User: The target is the Pseudomonas spike base protein of the RCAP_Rcc01079 family, possibly just one domain of it.

Target sequence: MSRTSDSPASSAYAVTPSDTTVLSPLPRSLYVGVAGNVAIVPEDGTASVVFVAVAAGQILPIRAKKVMSTGTTASSIVAMY

Starting minibinder: SNYYNINILFGAEVNDGNDEIEVFKKKGKYYIDLLQGGGMQRAELKTKKAAIKEMKQLMKDQSKEMRKAIKKAIKAVKKQ

All structures and binding changes here are computed, not measured.

What do M40L, R42N, A43F and D61G do to the binder?

Expert: Predicted binding is much weaker, with no reliable placement on the target. In binder strand 4, M40 and R42 originally pair backbone to backbone with target S24 and V22, while A43 rests against target T20 and T21. Loop residue D61 only grazes the target. A bulky phenylalanine may crowd the paired strands, but no substitution is isolated.

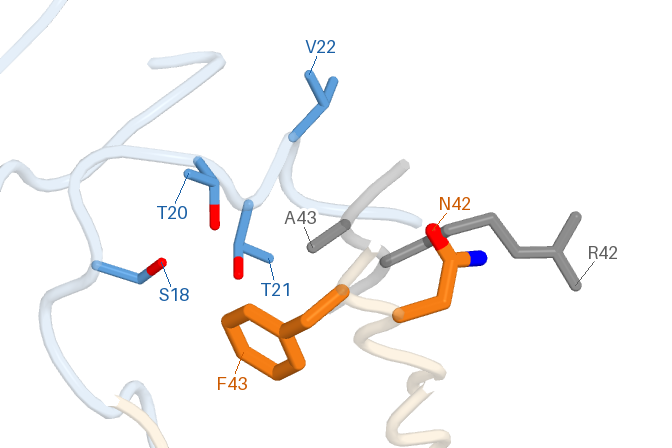
A43F and R42N near target T20, T21 and V22, with old side chains gray, new ones orange and target residues blue. These views use one predicted model apiece and draw its polar contacts as dashes; the text follows the consensus of the predictions, so the two can differ.

User: What about Q36Y, Q41L, R42I and E54D?

Expert: The modelled interaction gets far weaker. Binder Q36 in strand 3 hydrogen-bonds to target A14 and T16, Q41 in strand 4 to target T16 and T21, and E54 in helix 1 to target S18 and T20. Leucine cannot make Q41's bonds and aspartate has less reach, which may help explain why docking becomes uncertain.

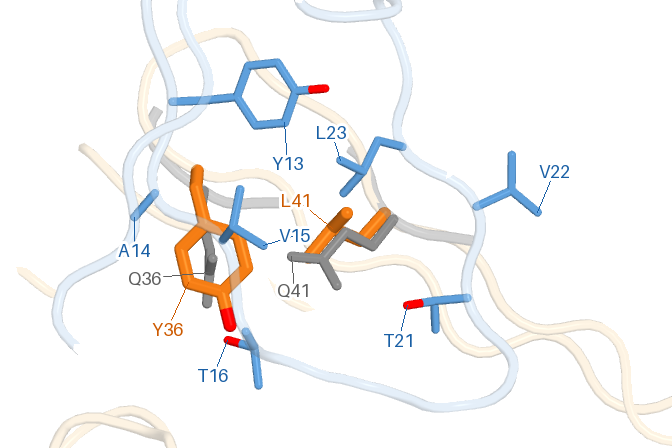
Q41L and Q36Y overlaid on the earlier pose, near target A14, T16 and T21.

User: And R42L with D61Y?

Expert: This pair is predicted to impair binding severely, leaving no dependable pose. Leucine could in principle keep R42's backbone pairing, and D61 only skims target T16 and P17, so the old contacts offer no clear explanation.

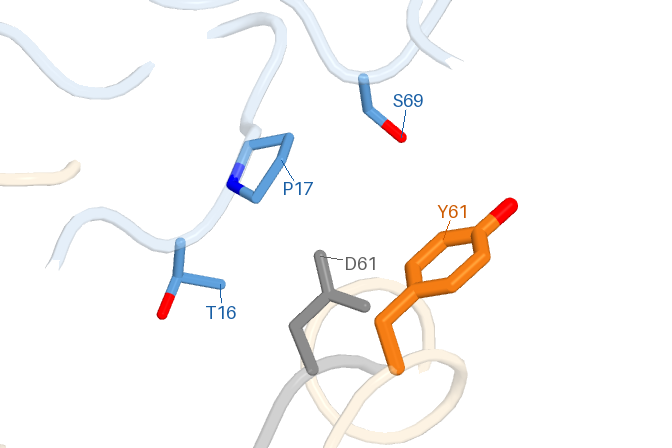
D61Y overlaid on the earlier pose, near target T16, P17 and S69.

User: How do G38L and Q57L fare?

Expert: Predicted binding is weaker. Binder loop residue G38 lightly touches target A12, Y13, P25 and Y81, whereas leucine brushes S24, P25 and Y81. In helix 1, position 57 loses its faint contact with target S69. The loop may prefer glycine's flexibility, though either substitution could be responsible.

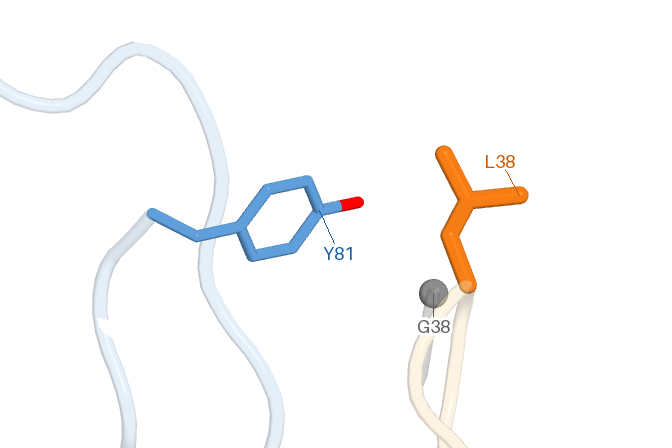
G38L beside target Y81.

User: What does G39V do?

Expert: It is predicted to weaken binding sharply, and the complex becomes uncertain. Binder G39 sits in strand 4, just touching target Y13, S24 and P25. Valine may need more room or suit the local backbone shape poorly.

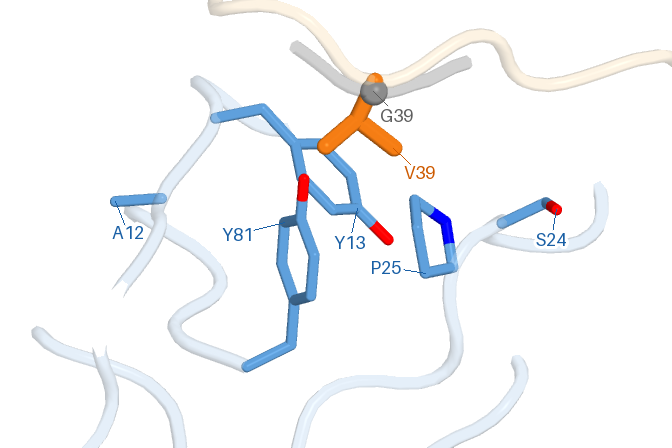
G39V overlaid on the earlier pose, near target Y13, S24 and P25.

User: Next, G37P, E54Q, L58I and Q62E?

Expert: This variant is expected to be a much weaker binder, with no convincing pose. Besides E54's hydrogen bonds, the substitutions affect the binder's hold on target T16: L58 in helix 1 leans against it and loop residue Q62 hydrogen-bonds to it. Proline also stiffens the loop near target Y13. Their effects cannot be separated.

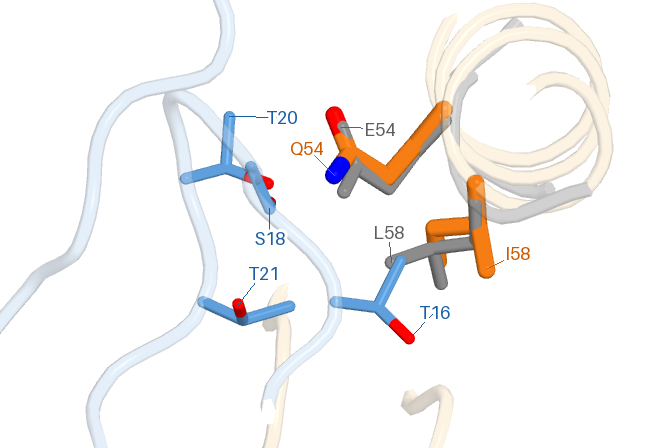
E54Q and L58I overlaid on the earlier pose, near target T16, S18 and T20.

User: What happens with Q57V?

Expert: Predicted binding is much stronger, and this becomes the baseline. Glutamine only grazes target S69, while valine also brushes T16 and P17. Binder L58 gains contact with target T21, although binder Q36 loses its packing against A14 and its hydrogen bond to T16. A compact nonpolar side chain may let helix 1 settle better. The longer leucine was tried only alongside G38L, so that comparison is inconclusive.

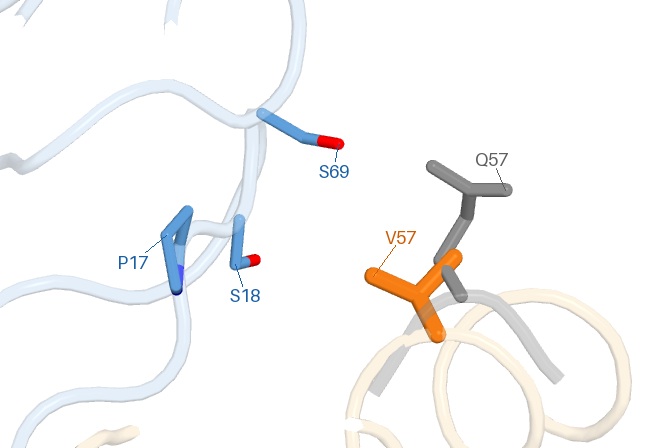
Q57V near target P17, S18 and S69.

User: And K79A?

Expert: Predicted binding is essentially unchanged, so it is not kept. This position in binder helix 2 makes no lasting target contact with either side chain.

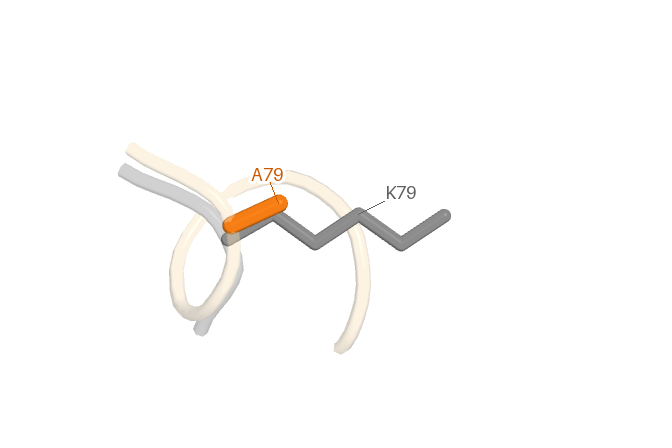
K79A, with no target residue close enough to show.

User: What about Q41M, E54Y, L58V and D61E?

Expert: The modelled interaction gets much weaker, and the binder's placement is unresolved. Methionine lacks Q41's hydrogen-bonding amide, tyrosine is much bulkier than E54, and valine shortens L58's reach toward target T16 and T21. Any of these could contribute, as could the more peripheral D61E.

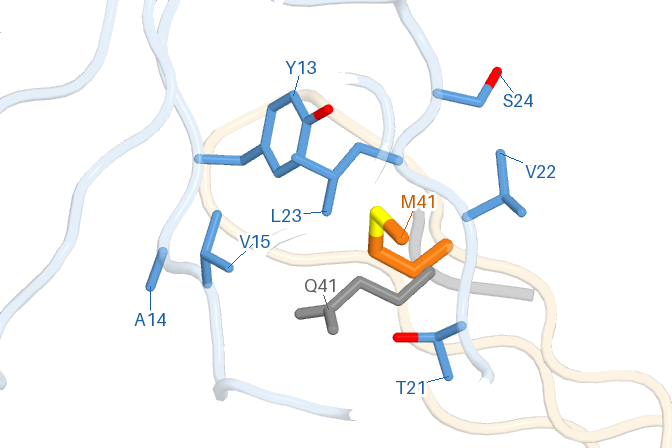
Q41M overlaid on the earlier pose, near target V15, T21 and L23.

User: How does M55L do?

Expert: The modelled interaction stays about the same, and the baseline stands. One hydrophobic residue replaces another in binder helix 1, neither engaging the target.

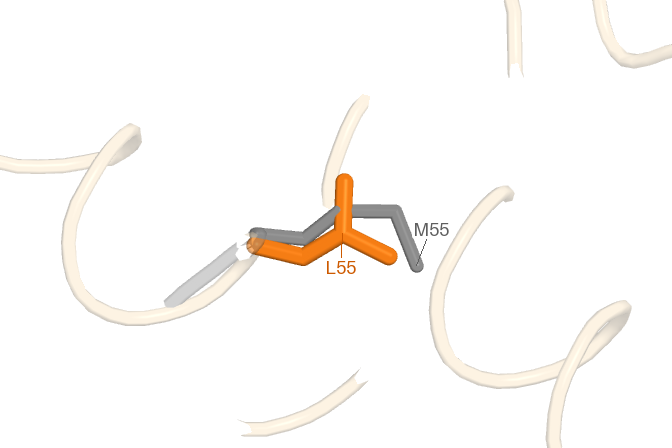
M55L, with no target residue in range.

User: And I8L, N15D, Y31W and K56R?

Expert: Predicted binding hardly moves, and none is adopted. These conservative substitutions lie in binder strand 1, a loop, strand 3 and helix 1, respectively, all without persistent target contacts.

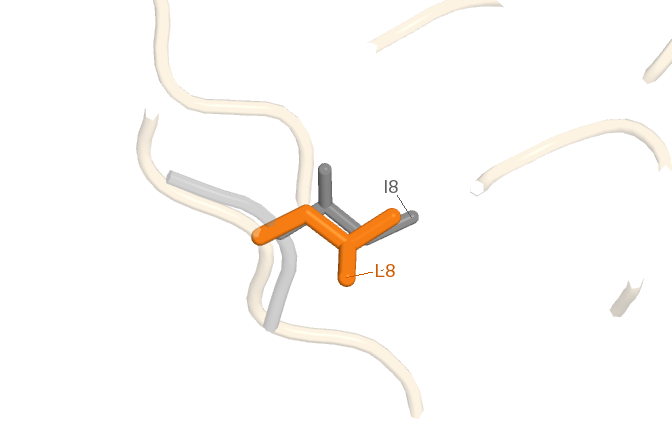
I8L, with no target residue near enough to draw.

User: What does Y30W do?

Expert: It leaves predicted binding much as it is and is set aside. Neither aromatic ring at this site in binder strand 3 engages the target.

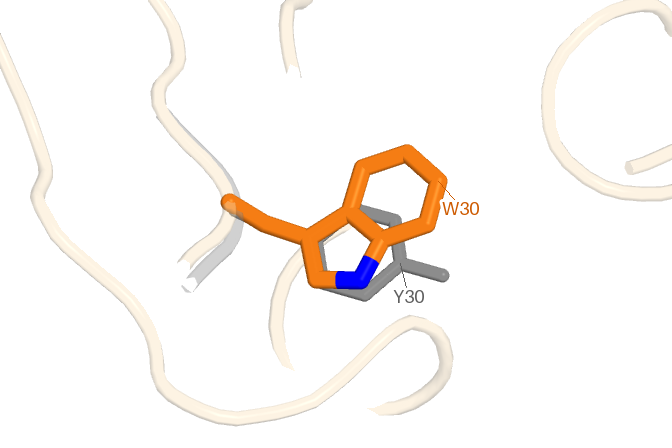
Y30W, with no target residue in range.

User: And E54N?

Expert: It is predicted to impair binding greatly, leaving no trustworthy pose. Glutamate's carboxylate accepts hydrogen bonds from target S18 and T20, while asparagine is shorter and neutral. Both reach and charge may matter, which also fits the variants carrying aspartate, glutamine or tyrosine here.

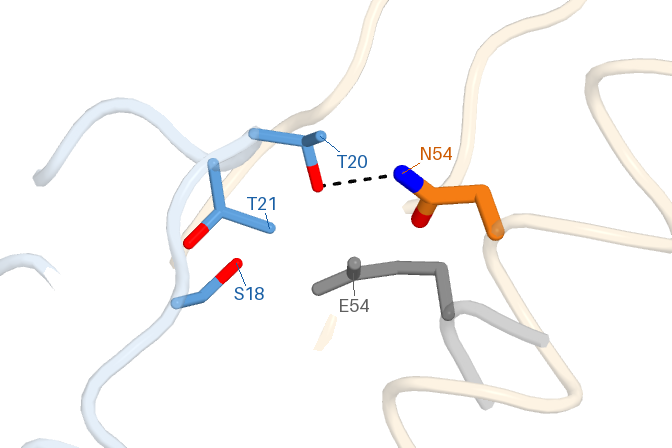
E54N near target S18, T20 and T21.

User: What about Y4H, E22V, Y31W and K79A?

Expert: Together they are predicted to strengthen binding, and all join the baseline. They sit in a binder loop, strand 2, strand 3 and helix 2, and none holds the target before or after, so contacts do not explain the gain. K79A alone and Y31W in another group made little difference, but no single substitution can be credited.

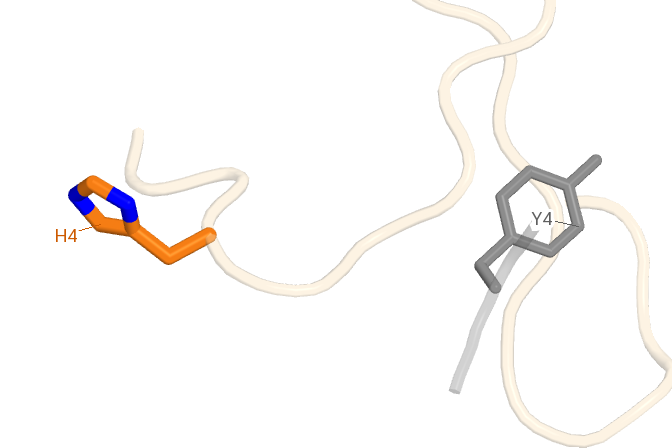
Y4H with the old binder overlaid on the new pose and no target residue in range.

User: How about G11Q with M55L?

Expert: The modelled interaction gets stronger, and both enter the baseline. Neither position engages the target, but binder Q36 again nestles against target A14. Replacing glycine may steady binder strand 1. M55L alone was neutral on an earlier baseline, which points toward G11Q or the combination.

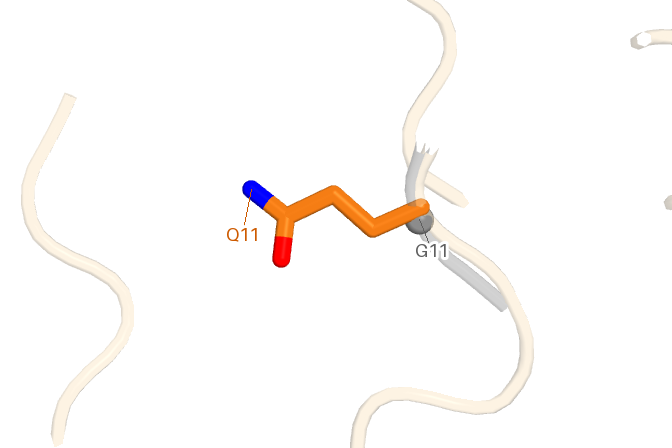
G11Q, with no target residue close enough to show.

User: And M40P, Q41E, R42Y and L58F?

Expert: Predicted binding is far weaker, with no settled docking. Proline lacks the backbone NH used in strand pairing, here opposite target S24. Glutamate cannot donate hydrogen bonds as Q41 can, and the rings at 42 and 58 add bulk. Each is a possible cause.

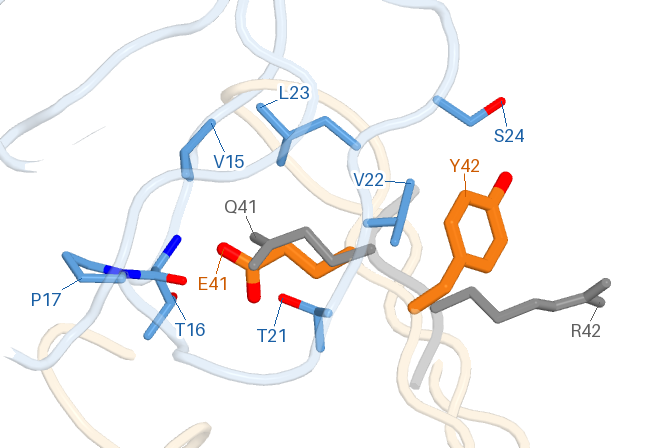
Q41E and R42Y overlaid on the earlier pose, near target T16, T21 and V22.

User: What does Q41H do?

Expert: The result is expected to be a far weaker binder, and its pose is unreliable. Glutamine lies against target V15, T21 and L23 while hydrogen-bonding to T21 and the T16 backbone. Its flexible amide may fit in a way that histidine's rigid ring cannot, and leucine, methionine and glutamate lack that amide too.

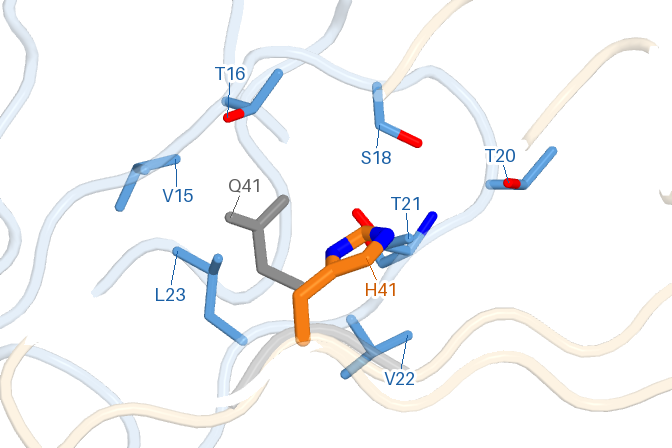
Q41H overlaid on the earlier pose, near target V15, T16, T21 and L23.

User: What about R42F, L45A, E54D and D61P?

Expert: They are predicted to weaken binding greatly, and no clear pose emerges. Alanine shortens binder L45, which rests on target T20 from strand 4, while aspartate may fall short of target S18 and T20. The ring at 42 and the loop proline could also contribute.

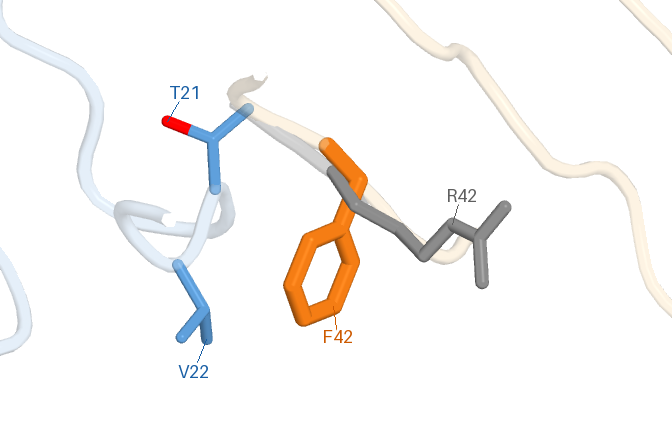
R42F overlaid on the earlier pose, near target T21 and V22.

User: And G38Y, R42M, L45H and L58Q?

Expert: The modelled interaction gets much weaker, with docking again in doubt. The baseline's G38 backbone hydrogen-bonds to target Y81, which a bulky tyrosine might disturb. Polar replacements for L45 and L58 may sit poorly against the methyl groups of target T20, T16 and T21, but none is isolated.

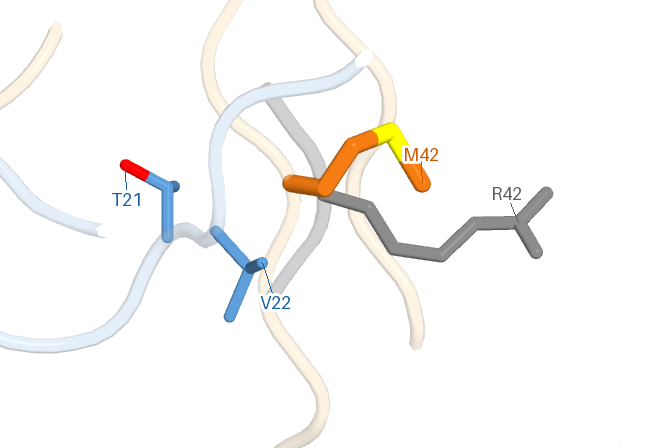
R42M overlaid on the earlier pose, near target T21 and V22.

User: Which design comes out best, and what does this target want?

Expert: The best carries Y4H, G11Q, E22V, Y31W, M55L, Q57V and K79A. Its predicted binding is much stronger than the start's, and its interface is modelled with confidence.

Final sequence: SNYHNINILFQAEVNDGNDEIVVFKKKGKYWIDLLQGGGMQRAELKTKKAAIKELKVLMKDQSKEMRKAIKKAIKAVKAQ

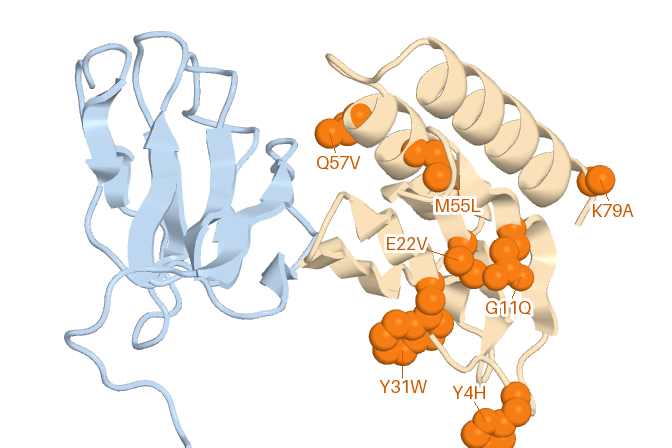
The final complex, with the target pale blue, the binder pale orange and side chains that differ from the start as orange spheres.

The predictions favor a binder strand paired with target V22 and S24 through the backbones of R42 and M40. Around it, they favor polar side chains of the right reach: Q41 for target T16 and T21, E54 for S18 and T20, Q36 for A14, and Q62 for T16. Nonpolar A43, L45 and L58 cover the target's threonines, and compact valine suits binder position 57 near target P17.

The clearest things to avoid are histidine at 41, asparagine at 54 and valine at 39. Keeping G38 near target Y81, retaining R42 and leaving proline out of the paired strand also look prudent, though that evidence comes only from combined substitutions.